# Side-chain changes in an antibody Fv against a molybdopterin synthase subunit

The target was the molybdopterin synthase sulfur carrier subunit from Alcaligenaceae.

Target sequence: MPRQETNVANPATITVLYFAQVAELTGQRHESCPFDAPITGSDWLAQLEARFPQLAPVTRLKLAVNQYHVPHDTLIQPGDEVAVFEPVTGG

Starting Fv, numbered sequentially along each chain: VH: QVQLVQSGAEVKKPGASVKVSCKASGYKSRFLSMEWVRQAPRQGLEWMGEIFPIPGLIRLNQKFKDRVTMTRDTSTSTVYMELSSLRSEDTAVYYCARPGAGGALGYWGQGTLVTVSS VL: DIVMTQTPLSLSVTPGQPASISCRSSQSLKNSNGTTYLYWYLHKPGQPPQLLIYEASTRFSGVPDRFSGSGSGTDFTLKISRVEAEDVGVYYCMQSLSDPLTFGGGTKVEIK

All structures and shifts in binding described here were predicted by computation, and none was measured.

## The light and heavy CDR1 loops

The first mutant was light Asn33Tyr, replacing an asparagine that hydrogen-bonded to target Glu31. Predicted binding was stronger, and this became the running best. The tyrosine lay against target Cys33, Pro34 and Arg51 and hydrogen-bonded to that arginine. Its ring probably covered surface that the short amide could not reach, while still offering a polar group.

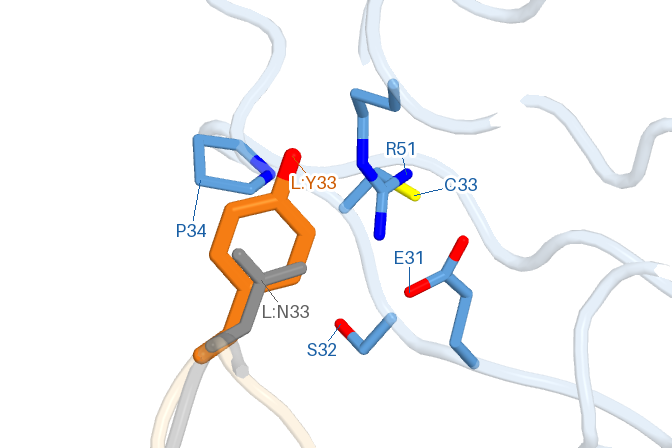
Light Asn33Tyr, with the old side chain in gray, the new one in orange, and target Glu31, Ser32, Cys33, Pro34 and Arg51 in blue. Each close-up shows one of several predicted models, with close polar atoms joined by dashes; some don't hold up in repeat predictions, and the text doesn't count them.

Next came heavy Arg30Met + heavy Gly56Ile + light Tyr39His. The arginine had rested on and hydrogen-bonded to target Tyr68, while the glycine and tyrosine only grazed target Val88 and His30, respectively. This mutant was predicted to bind worse and was dropped. None of the new residues held a contact, the pose shifted, and light Asn31 and Tyr37 lost their hydrogen bonds to target Gln28. Losing the Tyr68 and Gln28 interactions may have mattered, but no single change could be blamed.

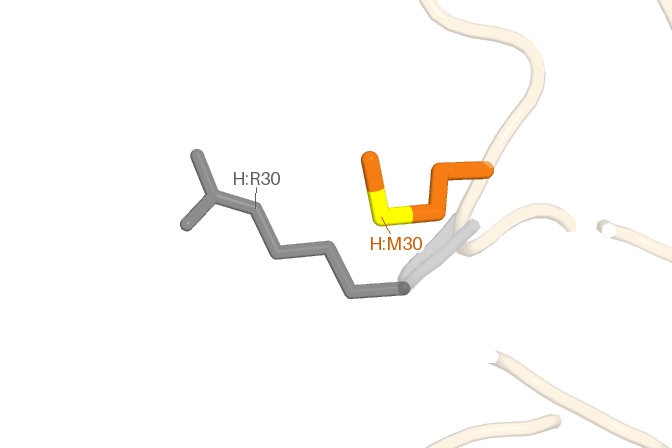
Heavy Arg30Met, with the old binder laid onto the new pose and no target residue near enough to draw.

Heavy Phe31Tyr added a hydroxyl to a ring that only brushed target Gln67. Predicted binding was about the same, so the running best stood. The tyrosine hydrogen-bonded to Gln67 through its backbone, and heavy Ile54 also settled against that residue. A backbone bond needs no hydroxyl, which may be why adding one achieved little.

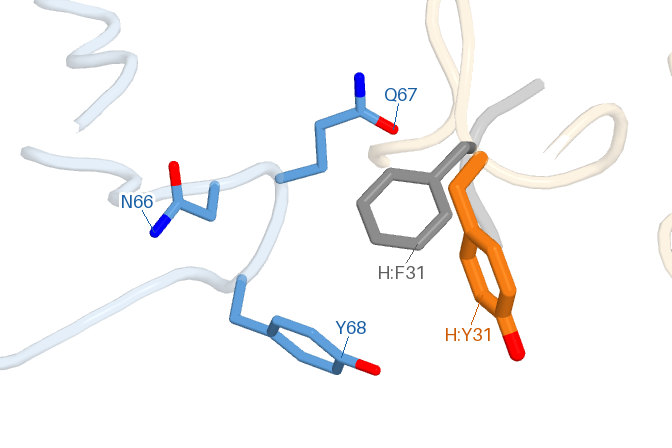
Heavy Phe31Tyr beside target Asn66, Gln67 and Tyr68.

Light Asn31Thr replaced a hydrogen-bond partner of target Gln28. It made no real difference to predicted binding and was not kept. Threonine hardly reached Gln28, and light Tyr37 traded its bonds to target Gln28 and the His30 backbone for one to the backbone of target Ser32. This polar network seemed able to rearrange at little cost.

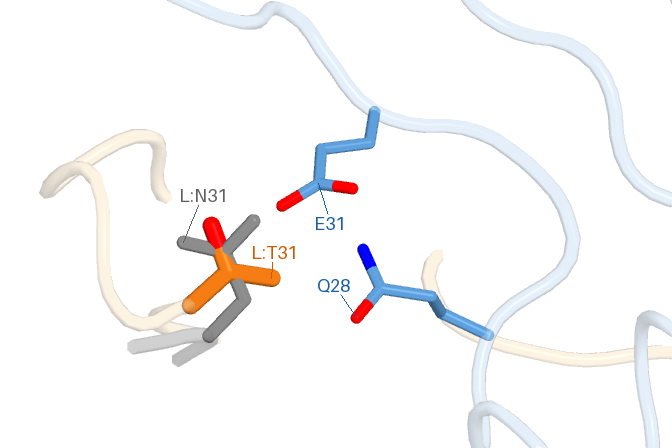
Light Asn31Thr with target Gln28 and Glu31.

## In and around the CDR3 loops

Heavy Ala101Pro altered a CDR3 residue that had no lasting contact with the target. The mutant was predicted to bind better and became the running best, with light Tyr33 retained. Proline made no lasting contact either, and heavy Phe52 lost its packing against target Ala83, so the contacts did not explain the gain. Proline restricts the backbone and may have steadied a useful loop shape.

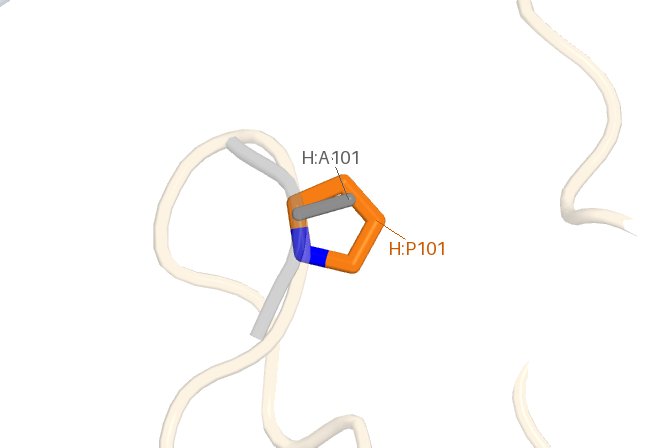
Heavy Ala101Pro, with no target residue close enough to show.

In heavy Gly106Asp + light Thr36Asn + light Ser96Asp, only the serine had engaged the target, hydrogen-bonding to His30 through both backbone and side chain. Predicted binding was weaker, and the changes were discarded. Light Asp96 touched and hydrogen-bonded to target His30 but lacked the backbone bond, and light Tyr33 lost contact with target Glu31. The other new residues stayed off the target. A carboxylate is costly to strip of water and may have suited this spot less than a small hydroxyl, though it was not tested alone.

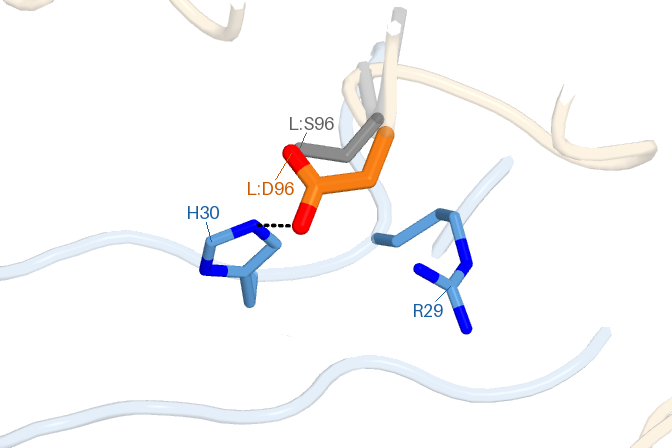
Light Ser96Asp next to target Arg29 and His30.

Heavy Arg30Lys + heavy Gly103Glu + light Leu97Asp followed. The arginine and glycine had skimmed target Tyr68 and His30, respectively, while the leucine lay against target Gln28 and shared a backbone hydrogen bond with target Arg29. The combination was predicted to bind far worse and was rejected. Heavy Lys30 held no contact, and heavy Glu103 pressed against target Thr15, Leu17 and His30, close to the like charge of target Glu81. Light Asp97 kept the backbone bond but lost the packing, and light Asn31 and Tyr37 lost their hydrogen bonds. Charge repulsion and a loosened hold around Gln28 were both plausible causes.

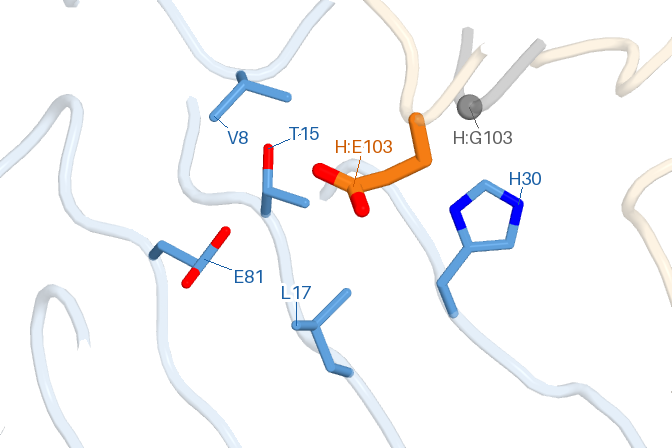
Heavy Gly103Glu among target Val8, Thr15, Leu17, His30 and Glu81.

Heavy Leu57Met + light Leu97Glu + light Leu101Asp replaced three leucines. Heavy Leu57 had covered target Phe19 and Phe85, light Leu97 had met target Gln28 and the Arg29 backbone, and light Leu101 had leaned on that same arginine. Predicted binding was far weaker, leaving the running best in place. No reliable pose emerged, so new contacts could not be read. Acids near an arginine can look attractive, but here they may have removed nonpolar packing that mattered more. The methionine's share was unknown.

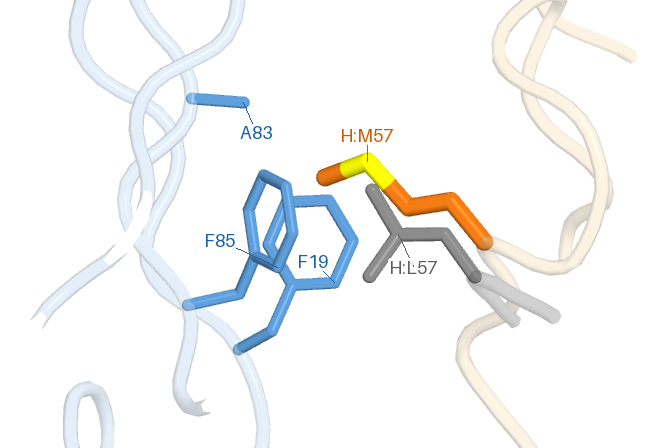
Heavy Leu57Met, with the mutant laid onto the earlier design's pose beside target Phe19, Ala83 and Phe85.

## Heavy CDR2 and the surface around target Phe19 and Phe85

The next mutant combined heavy Leu32Arg + heavy Ile54Leu + heavy Gly102Asn. The leucine had no stable contact, the isoleucine sat against target Ala64 and Gln67, and the glycine just reached target His30. Predicted binding was stronger, and all three changes entered the running best. Heavy Leu54 now met target Phe85 and hydrogen-bonded through its backbone to Gln67. Heavy Arg32 held no contact, and heavy Asn102 only grazed target Thr6 and His30. The fit of leucine against the aromatic ring was the most visible explanation, but its contribution was not isolated.

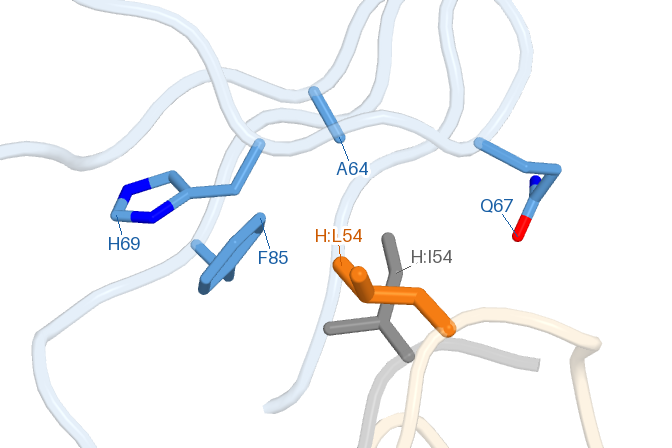
Heavy Ile54Leu with target Ala64, Gln67, His69 and Phe85.

Heavy Ile58Thr + heavy Pro99Thr + light Ser96Asp changed an isoleucine at the edge of target Phe19, a proline without steady contacts, and the serine bonded to target His30. It was predicted to bind worse and was set aside. The threonines added no contacts, and light Asp96 again met His30 without the backbone bond. The pose moved, taking heavy Leu54 off target Phe85 and breaking its backbone bond to target Gln67. Both mutants containing light Asp96 had thus fared worse, which cast suspicion on it without proving it responsible.

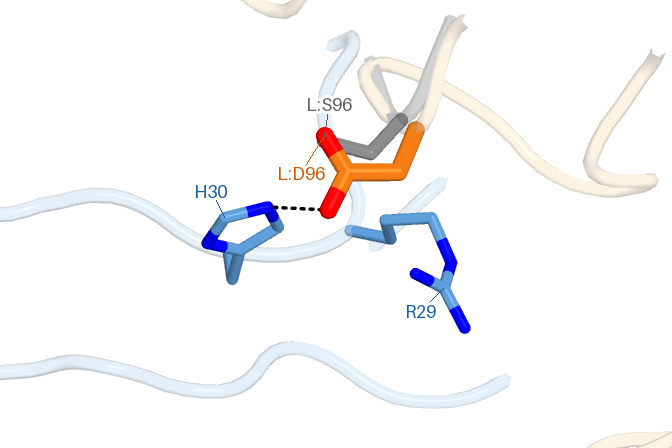
Light Ser96Asp shown with target Arg29 and His30.

In heavy Pro53Phe + heavy Leu57Trp + heavy Gly100Leu, the proline had touched target Gln67, the leucine had spanned target Phe19 and Phe85, and the glycine had brushed target Thr6. Predicted binding stayed roughly level, and nothing was carried forward. Tryptophan kept both phenylalanines and also reached target Ala64, Gln67 and Ala83, while the other new residues held no contact. In the shifted pose, heavy Arg32 formed a salt bridge with target Glu81, but heavy Leu54 lost its interactions. Gains and losses may have cancelled.

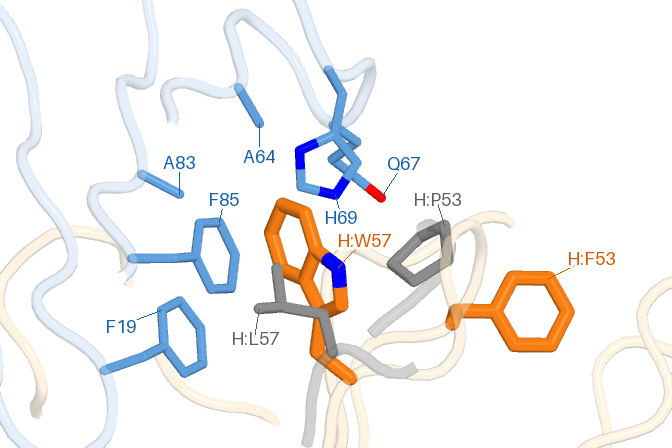
Heavy Leu57Trp + heavy Pro53Phe with target Phe19, Ala64, Gln67, His69, Ala83 and Phe85.

Heavy Leu57Ile swapped the same leucine, lying across target Phe19 and Phe85, for its isomer. This mutant was predicted to bind far worse, so leucine stayed. Isoleucine touched only Phe19, and as the pose shifted, heavy Leu54 also lost Phe85 and its backbone bond to target Gln67. Heavy Pro53 came away from Gln67 too. Branching next to the backbone probably fitted this patch poorly. Since the mutant with the much larger tryptophan had held level, shape and reach seemed to matter more than size.

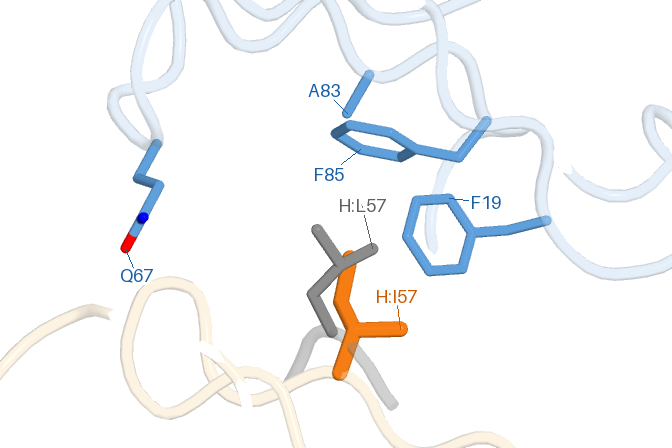
Heavy Leu57Ile near target Phe19, Gln67, Ala83 and Phe85.

## The CDR1 edges and the region around target Arg29

Light Ser32Asp changed a serine in marginal contact with target Arg51. Predicted binding was essentially unchanged, and serine was retained. The aspartate only skimmed target Arg51 and target Phe52, forming no salt bridge. It was probably too peripheral to profit from the nearby positive charge.

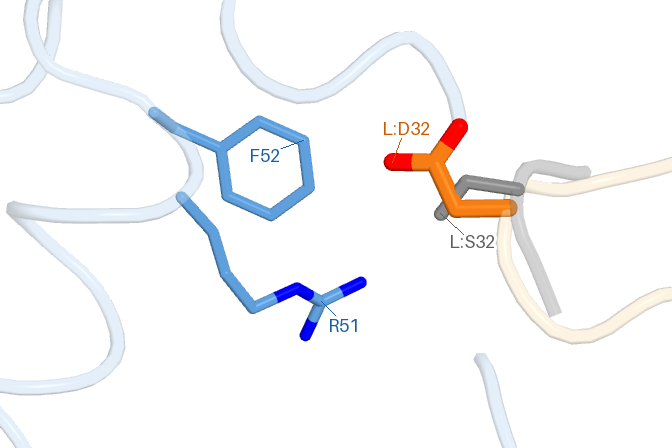
Light Ser32Asp beside target Arg51 and Phe52.

Heavy Phe31Asn removed a ring that lightly touched target Gln67 and Tyr68. The mutant was predicted to bind about as well as the running best and was not adopted. Like tyrosine earlier, asparagine bonded to Gln67 through its backbone. Heavy Leu54 exchanged its backbone bond and its contact with target Phe85 for packing against Gln67, and heavy Pro55 met target Ala64. The side chain at heavy position 31 appeared to matter little, and the Leu54 contacts looked replaceable.

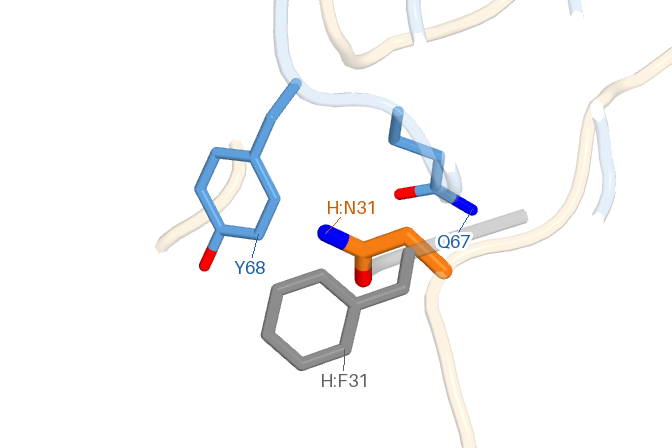
Heavy Phe31Asn with target Gln67 and Tyr68.

Heavy Arg59Gly removed a side chain that hydrogen-bonded to the backbones of target Tyr18 and Arg29 and lay against target Phe19 and Arg29, close to the latter's like charge. Predicted binding was far weaker, and the arginine was kept. The mutant gave no trustworthy pose. The arginine's bonds and packing probably outweighed any repulsion, and glycine may also have loosened the local backbone.

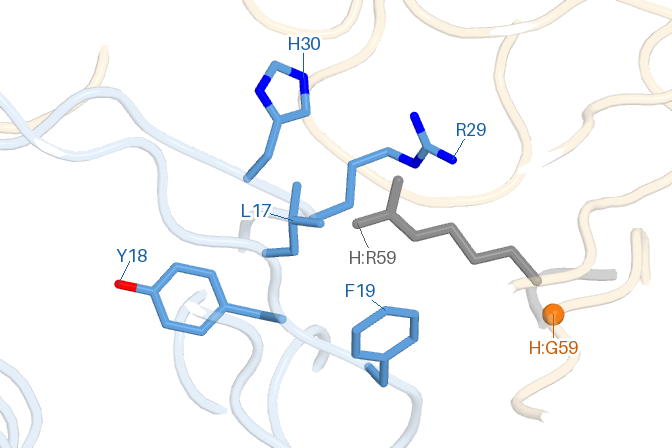
Heavy Arg59Gly with target Leu17, Tyr18, Phe19, Arg29 and His30.

## The whole interface

The overall best design carried light Asn33Tyr + heavy Leu32Arg + heavy Ile54Leu + heavy Ala101Pro + heavy Gly102Asn. It was predicted to bind far better than the starting Fv, with a confidently modelled interface.

Final sequence: VH: QVQLVQSGAEVKKPGASVKVSCKASGYKSRFRSMEWVRQAPRQGLEWMGEIFPLPGLIRLNQKFKDRVTMTRDTSTSTVYMELSSLRSEDTAVYYCARPGPNGALGYWGQGTLVTVSS VL: DIVMTQTPLSLSVTPGQPASISCRSSQSLKNSYGTTYLYWYLHKPGQPPQLLIYEASTRFSGVPDRFSGSGSGTDFTLKISRVEAEDVGVYYCMQSLSDPLTFGGGTKVEIK

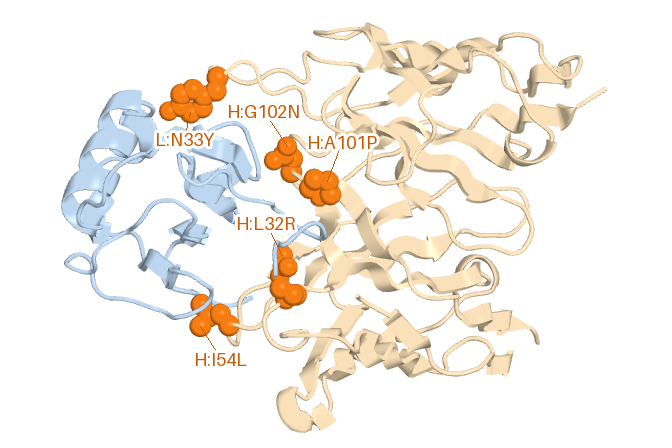
The whole final complex, with the target in pale blue, the binder in pale orange and the side chains that differ from the start as orange spheres.

The predictions favored a binder that covered target Leu17, Phe19 and Phe85 with well-fitted nonpolar side chains, here heavy Phe52, Leu54 and especially Leu57, with heavy Arg59 bonding to the target backbone alongside. Target Arg29 was held by salt bridges from heavy Glu50 and light Asp99, neither of which was varied, and flanked by light Leu97 and Leu101. Light Ser96 and Tyr37 supplied neutral hydrogen-bond partners for target His30. The single changes that improved predicted binding were a tyrosine at light 33, reaching target Pro34 and Arg51, and a proline at heavy 101.

The clearest things to avoid were isoleucine at heavy 57 and glycine in place of heavy Arg59. The predictions also disfavored mutants with new acids at light 96, 97 or 101, or at heavy 103 near target Glu81, although those changes always came with others. Heavy 31, light 31 and light 32 tolerated the replacements tried but offered no predicted gain.